# Reading a nanobody interface on a bacterial DUF1203 protein

The surface this nanobody covers has three parts: a helix with several small or hydrophobic side chains, a loop leading into a second short helix, and the edge of a neighboring strand. It belongs to a bacterial DUF1203 domain-containing protein. Everything we say about structure and binding comes from computational prediction, and none of it has been measured.

The target sequence is: MSRYRIAGLSPEPFATLGALDDASLRAHGMRRIVADSPNGYPCRISLADATPGDSVLLLTFEHHPCDGPYRSSGPIYVREGATAASYDDALPAFLRTRTLSLRAYDADGWMRGARVAAGAEADAALAELLDDPDTTEVHAHNARTGCFMCRIDRV

The starting nanobody is: QVKLEESGGGLVQAGGSLRLSCAASERTAVDYDMAWFRQAPGAEREFVAVILAIDGRTYYADSVKGRFTISRDNAKVTVYLQMNNLKREDTAVYFCAVLAVPKRGNALRIEMYWGQGTQVTVSS

Here is the predicted structure of the unmutated complex.
């Protein structure tokens, strides 16, 4: 039986944004970028790094939309044309190449705990955070840049 | 909550035309980008067209450029999709959507409100 699930963001809202030209994107505070490296453009829809030559959108996303003081937002990339990924009891590979900040929250959005871990060792840190029965979700952030990577939901 | 009601779907022969309408229940919908999506049987919902709230500019999926035109009537809080030169591959349920994209400087909170859909069937 699954203990946790990770799903990428729904692609539909981003398809609407992807139709816009650069001037309209800038009016919304967004940018279109062509990826120039295999490791610098982690897509939050596919939960994988974009391939050089891929078109990505850069935008500010509210990754923790709660009423409390932990409400937060930050920059994300989404690859145009991406399909949402889904994982049960497994971490996306794009986390393994990064040092992660794992932030555990309860149902009201209040923080229950946090860990910094190398991505290759993140399974153990996640398990420790999920041992708290009040934790309903854990957010993975890139520890170096602070950017949101994915949400990990207790099942 | 914005309720959206599509109308104007039906059966049409290839090469024909059809005009879809989508009325919004709340006047606040005029402040948001409005879009059309479609879903063919067994396929994922795909983007068709969007009209921007800020300046009325329009954008289209490549598959419909030059054939479809999106427009809006802010007084009636209604968005339209004029579909010309219809092809068999345009057969789908068409959905109206409102995308709550915040003004510059605000974090994106992706909230989409959807209509129930209207069937368009293009016969050969």
């Amino acid at each position: 039986m699954s203990r946790y699930r990770i799903a990428g963001l729904s692609p539909e809202p981003f398809a609407t944004l992807g139709a816009l030209d650069d001037a309209s994107l800038r009016a919304h505070g967004m940018r279109r970028i062509v990826a120039d490296s295999p490791n610098g453009y982690p897509c939050r829809i596919s939960l994988a790094d974009a391939t050089p030559g891929d078109s990505v959108l850069l935008l500010t996303f509210e990754h923790h939309p709660c009423d409390g003081p932990y409400r937060s937002s930050g920059p994300i990339y989404v690859r145009e044309g991406a399909t949402a990924a889904s994982y049960d009891d497994a971490l996306p590979a794009f986390l393994r190449t990064r040092t992660l900040s794992l932030r555990a929250y309860d149902a009201d959005g209040w923080m229950r705990g946090a860990r910094v871990a190398a991505g290759a060792e993140a399974d153990a840190a996640l398990a420790e955070l999920l041992d708290d029965p009040d934790t309903t979700e854990v957010h993975a952030h890139n520890a170096r840049t602070g950017c949101f990577m994915c949400r990990i939901d207790r099942v | 909550q914005v309720k959206l009601e599509e109308s104007g779907g039906g059966l049409v022969q290839a090469g024909g035309s059809l005009r879809l309408s989508c009325a919004a229940s709340e006047r606040t919908a005029v402040d948001y980008d409005m879009a059309w999506f479609r879903q063919a049987p067994g396929a994922e919902r795909e983007f068709v067209a969007v009209i921007l709230a800020i300046d009325g500019r329009t954008y289209y999926a490549d598959s419909v450029k030059g054939r479809f035109t999106i427009s809006r009537d802010n007084a009636k809080v209604t968005v339209y999709l004029q579909m010309n030169n219809l092809k068999r591959e345009d057969t789908a349920v068409y959905f109206c959507a409102v995308l709550a994209v915040p003004k510059r400087g605000n974090a994106l909170r992706i909230e989409m409100y959807w209509g129930q859909g209207t069937q368009v069937t293009v016969s050969s």

Numbering is sequential along each chain and follows no antibody scheme.

At the start, the binder's F37, R45 and W114 surround the target's E12, while its F47, V50 and L99 cover the first helix around target T16. From CDR2, the binder's R57 and Y59 reach target D21 and S24. In CDR3, the binder's L108 pairs its backbone with the target strand at T60 and E62. We compare each variant with the best design so far, which we call the template.

## Y59D

Replacing the binder's Y59 with aspartate decreases predicted affinity. This CDR2 tyrosine lies against the target's A19, L20 and D21 and hydrogen bonds to D21 and S24. The variant cannot be placed reliably, so its contacts are unknown. Aspartate lacks the ring and brings a negative charge toward target D21, and either could hurt.

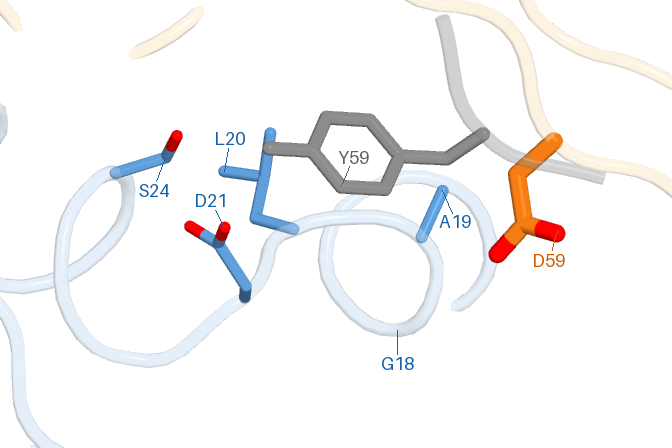
Y59D near target A19, L20, D21 and S24, with the old side chain in gray, the new one in orange and the target's residues in blue. Here and below, any dashes link polar atoms that lie close in one sampled model; some don't hold up in repeat predictions, and the text doesn't count them.

## L52F + R109Y

With L52F and R109Y together, computed binding goes down. In the template, L52 of CDR2 touches the target's L20, and R109 of CDR3 forms a salt bridge with target E62. Phenylalanine needs more room, and tyrosine cannot supply the positive charge. The variant's pose is uncertain, and we cannot divide the blame.

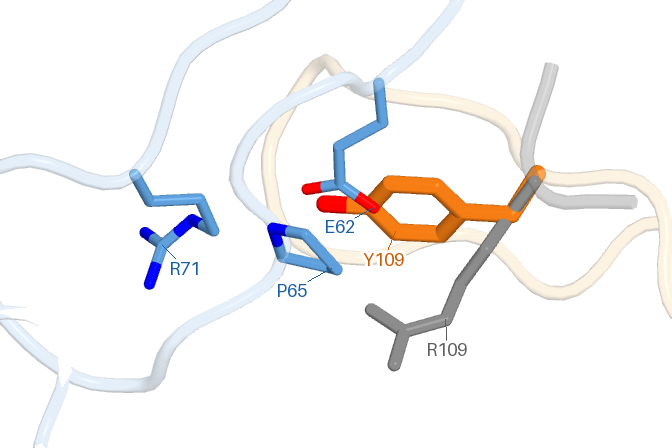
R109Y near target E62, P65 and R71, with the variant laid onto the earlier design's pose.

## V30I + V101I

The pair V30I and V101I is predicted to bind much more tightly, and it becomes the template. The binder's position 30, in CDR1, makes no lasting contact with the target either way. In CDR3, V101 touches the target's L17 and H28, and the slightly longer isoleucine also reaches L20. Framework E44 gains a contact with target T83 as well. Better filling of the hydrophobic patch is a plausible explanation, though the two changes are not separated here.

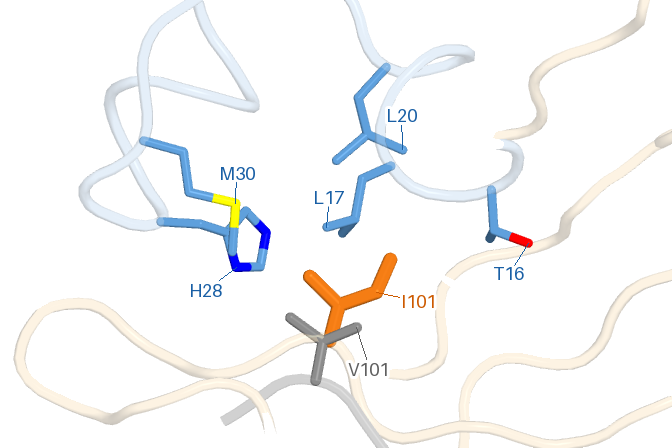
V101I among target T16, L17, L20, H28 and M30.

## Y59L + R104E

Combining Y59L with R104E is strongly disfavored by the calculation, which finds no dependable pose. In this template, the binder's Y59 rests on target A19 and L20 and hydrogen bonds to S24. Its R104, in CDR3, hydrogen bonds to the backbone of target R26 and touches G29. Leucine keeps hydrophobic character without the hydroxyl, and glutamate reverses the charge, so both changes remove a hydrogen bond donor.

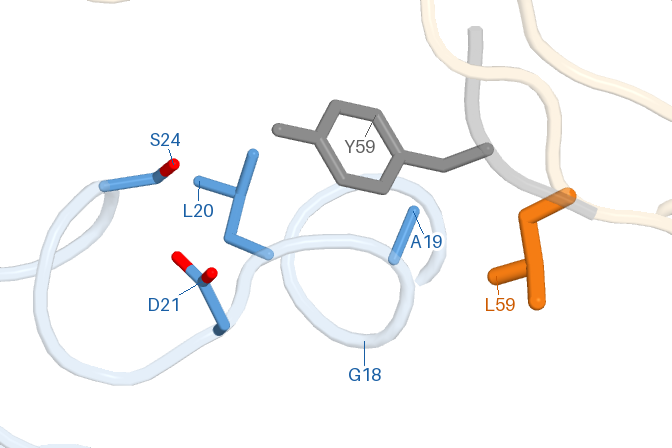
Y59L beside target G18, A19, L20, D21 and S24.

## Y59L + R104T

When Y59L comes with R104T, predicted affinity again decreases sharply. Threonine is neutral, but probably too short to reach the target's R26 backbone as arginine does. With no trustworthy pose, we can only infer that charge reversal is not the whole story. The shared loss of the binder's tyrosine is a suspect, but so is the shared loss of its arginine.

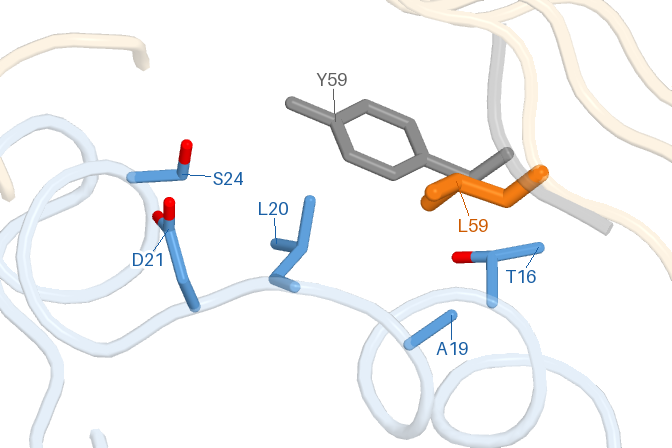
Y59L beside target T16, A19, L20, D21 and S24.

## Y59D + A107R

For Y59D plus A107R, computed binding goes far down, and the binder's placement is unresolved. The small A107 of CDR3 sits against the target's T60 and E62. An arginine might pair with that glutamate, but it might also crowd the strand. Either way, it does not make up for an aspartate that is already disfavored alone.

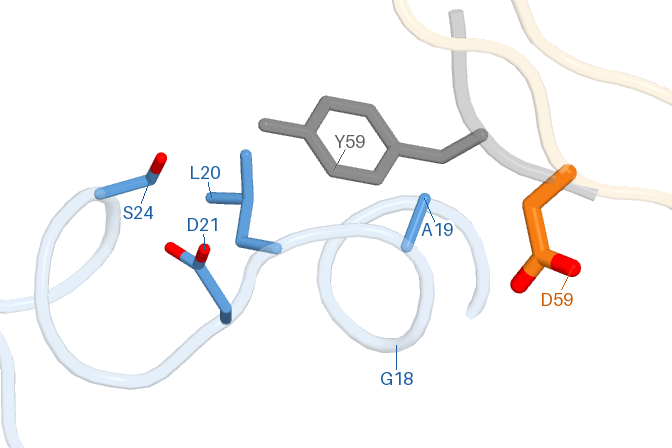
Y59D beside target G18, A19, L20, D21 and S24.

## I101V + N106T

The variant carrying I101V and N106T is predicted to bind more weakly. Back at valine, the binder's position 101 keeps target H28 but loses L17 and L20, and the contact between framework E44 and target T83 disappears. In CDR3, N106 only grazes target T60, and threonine makes no consistent contact. Since I30 is still present, this supports the inference that isoleucine at 101 matters.

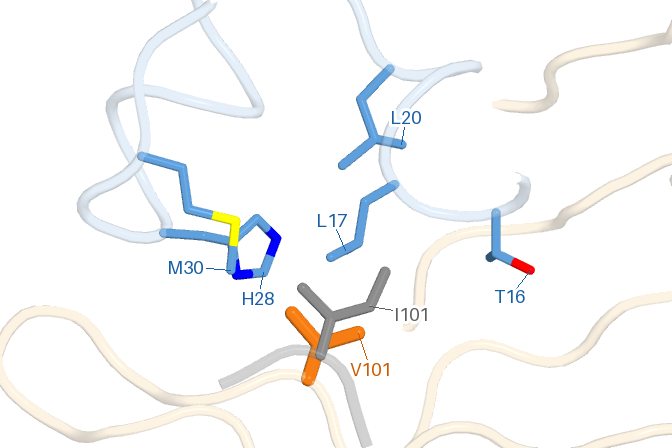
I101V among target T16, L17, L20, H28 and M30.

## R57K + N106T

Pairing R57K with N106T increases predicted affinity, and we carry both forward. The binder's R57 hydrogen bonds to target S24, whereas lysine merely brushes it. Binder position 106 has only a glancing contact with target T60, before and after. These contacts do not explain the gain. They do suggest that the arginine's hydrogen bond is dispensable, and that threonine at 106 is tolerated.

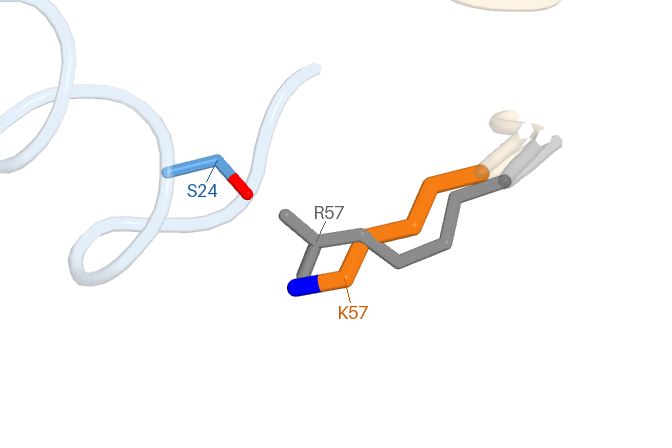
R57K next to target S24.

## P102Q

On its own, P102Q is strongly favored by the calculation and joins the template. The CDR3 proline touches the target's M30, while glutamine has no stable contact at all, so we look elsewhere. The binder's D33, in CDR1, gains a hydrogen bond to target H28, and its L52 now meets L20 and H28.

There are losses too: binder I101 leaves target L20, binder R104 releases the R26 backbone, and binder A107 leaves T60. Proline restricts the backbone, so removing it may let CDR3 settle differently and improve the fit around the target's histidine.

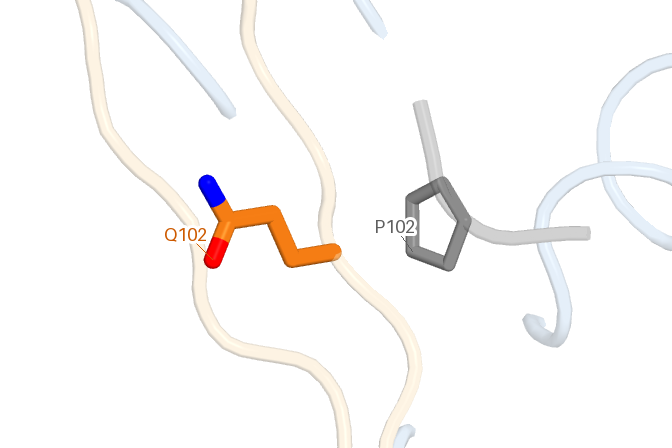
P102Q, with the old binder laid onto the new pose and no target residue close enough to be drawn.

## L99V + R104K

Predicted affinity decreases steeply with L99V plus R104K. The binder's L99, in CDR3, spans target P13, T16 and L17, but valine reaches only T16. Binder R104 lies against the like-charged target R71, while lysine makes only faint contact with target E62. The binder's L52 also loses target H28, and its R109 loses a hydrogen bond to the backbone of target P65. Any relief of charge repulsion seems to be outweighed.

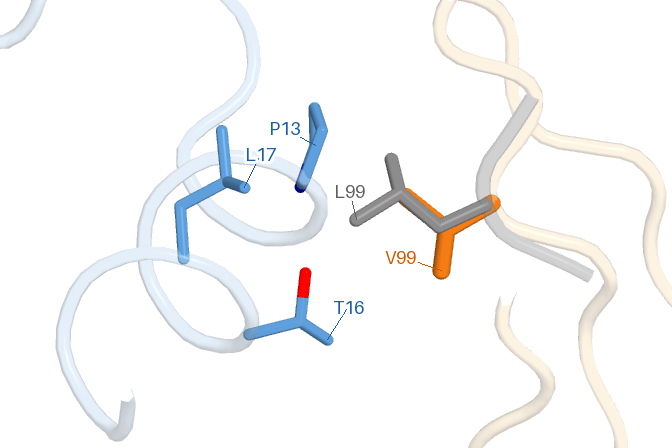
L99V against target P13, T16 and L17.

## L108Y

Computed binding goes down with L108Y. The binder's leucine nestles against target M30 and L59. Tyrosine keeps the backbone hydrogen bonds to target T60 and E62, but its ring lies against H28 and G29 instead. Binder A107 regains target T60, while binder K103 loses a hydrogen bond to the backbone of target A27, and binder R104 moves off R71. The ring appears to fit the leucine's space poorly, even with the strand pairing intact.

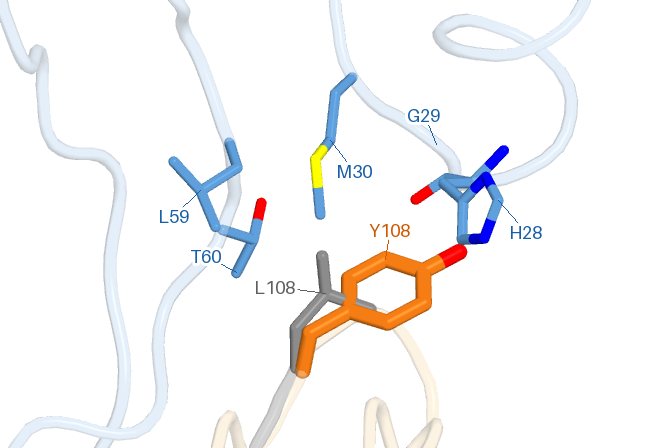
L108Y among target H28, G29, M30, L59 and T60.

## Y59S + I101K

Together, Y59S and I101K are predicted to bind far more weakly. Serine touches target A19 and hydrogen bonds to its backbone, but gives up the tyrosine's contacts with L20, D21 and S24. Lysine hardly reaches target L17 and leaves H28, which also loses the binder's D33 and L52. Binder K103 releases the target's A27 backbone too. A short hydroxyl and a charged chain both look like poor substitutes on this partly hydrophobic surface.

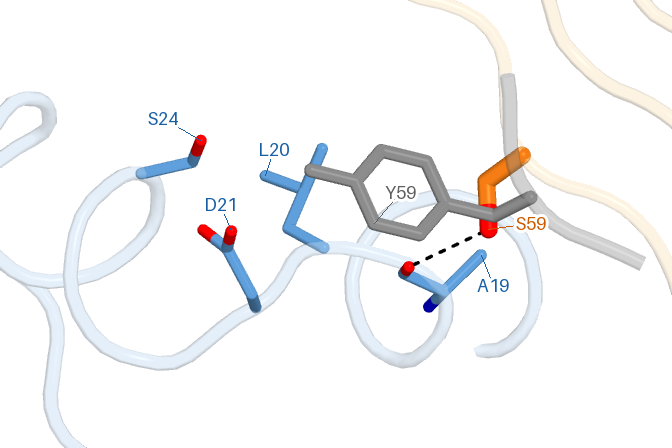
Y59S beside target A19, L20, D21 and S24.

## L52Y + I101L

The calculation heavily disfavors L52Y with I101L. The new tyrosine keeps target L20 and hydrogen bonds to the backbone of T16, but loses H28. Leucine at 101 touches target L17 and H28, just as isoleucine does. Although framework F37 gains target A15, binder D33 loses its hydrogen bond to H28, and binder Y59 loses D21. The larger ring may displace its neighbors, but the different branching at 101 could also contribute.

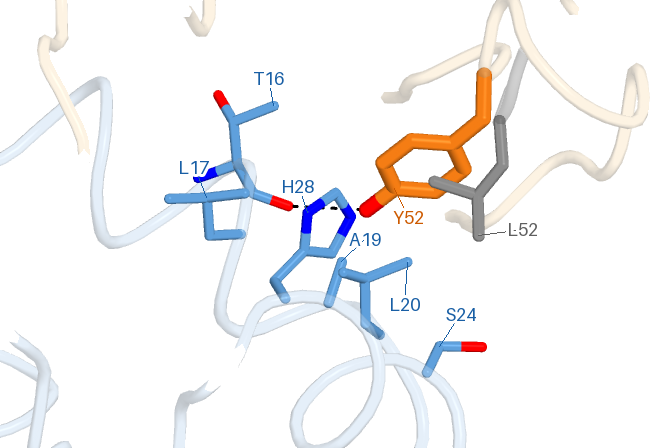
L52Y among target T16, L17, A19, L20, S24 and H28.

## K57G + L108D

K57G plus L108D brings a large decrease in predicted affinity. Glycine removes only the lysine's light contacts with target D21 and S24. Aspartate loses the leucine's snug fit against target M30 and L59, along with the backbone hydrogen bonds to T60 and E62. The binder's I101, K103 and R109 also lose contacts. A negative charge in a hydrophobic spot near target E62 is the likelier cause, although neither change is isolated.

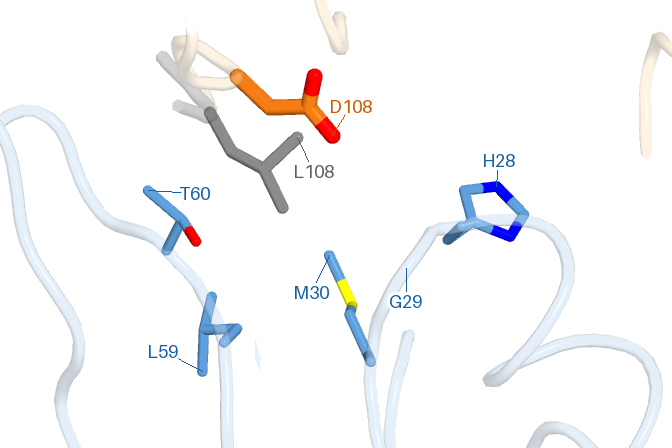
L108D among target H28, G29, M30, L59 and T60.

## L99V

With L99V alone, computed binding goes down sharply. Valine again keeps target T16 and loses P13 and L17. The binder's D33 and L52 lose target H28, and its R109 loses the bond to the P65 backbone. So the shorter side chain is enough for a large predicted loss without R104K, probably because leucine supports the surrounding interface as well as covering the helix.

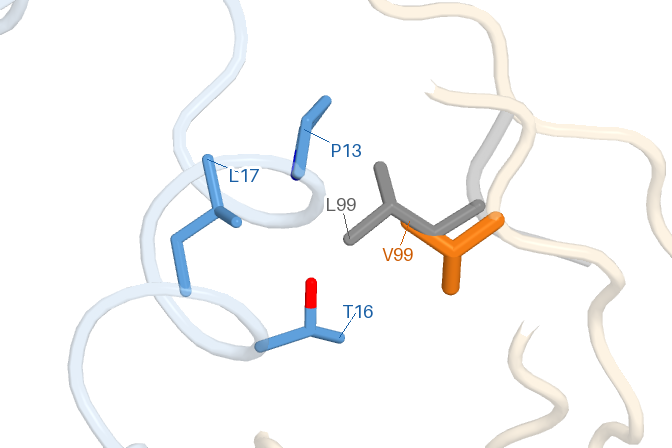
L99V against target P13, T16 and L17.

## What this target wants

The best design carries V30I + R57K + V101I + P102Q + N106T. It is predicted to bind much more tightly than the start, and its interface is modelled with confidence.

Its sequence is: QVKLEESGGGLVQAGGSLRLSCAASERTAIDYDMAWFRQAPGAEREFVAVILAIDGKTYYADSVKGRFTISRDNAKVTVYLQMNNLKREDTAVYFCAVLAIQKRGTALRIEMYWGQGTQVTVSS

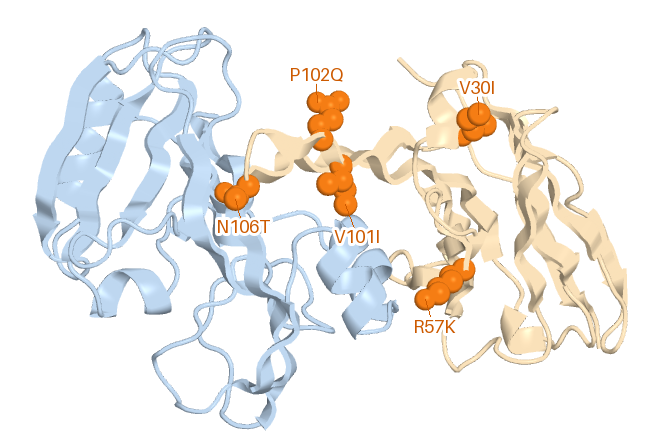
The whole final complex, with the target in pale blue, the binder in pale orange and the side chains that differ from the start as orange spheres.

The predictions favor well-fitted aliphatic side chains at the center. The binder's L99 spans target P13, T16 and L17, its I101 covers L17 and H28, and its L52 meets L20 and H28. Binder L108 fits against target M30 and L59 while its backbone pairs with the strand. At binder position 102, glutamine is preferred to proline, apparently for its effect on the loop.

At the rim, the predictions favor keeping the binder's Y59, whose ring and hydroxyl together serve target A19, L20, D21 and S24. Binder D33 hydrogen bonds to target H28, and binder R109 pairs with target E62, though neither is tested alone. The binder's aromatic framework residues and M112 cover the first helix, also untested.

The calculations argue against shortening binder position 99, putting a tyrosine at 108, or replacing the tyrosine at 59. On evidence from paired changes, they also discourage rings at 52 and charges at 101 or 108. Above all, they favor judging a change by the whole interface, because a new hydrogen bond can accompany a predicted loss, and a lost contact a predicted gain.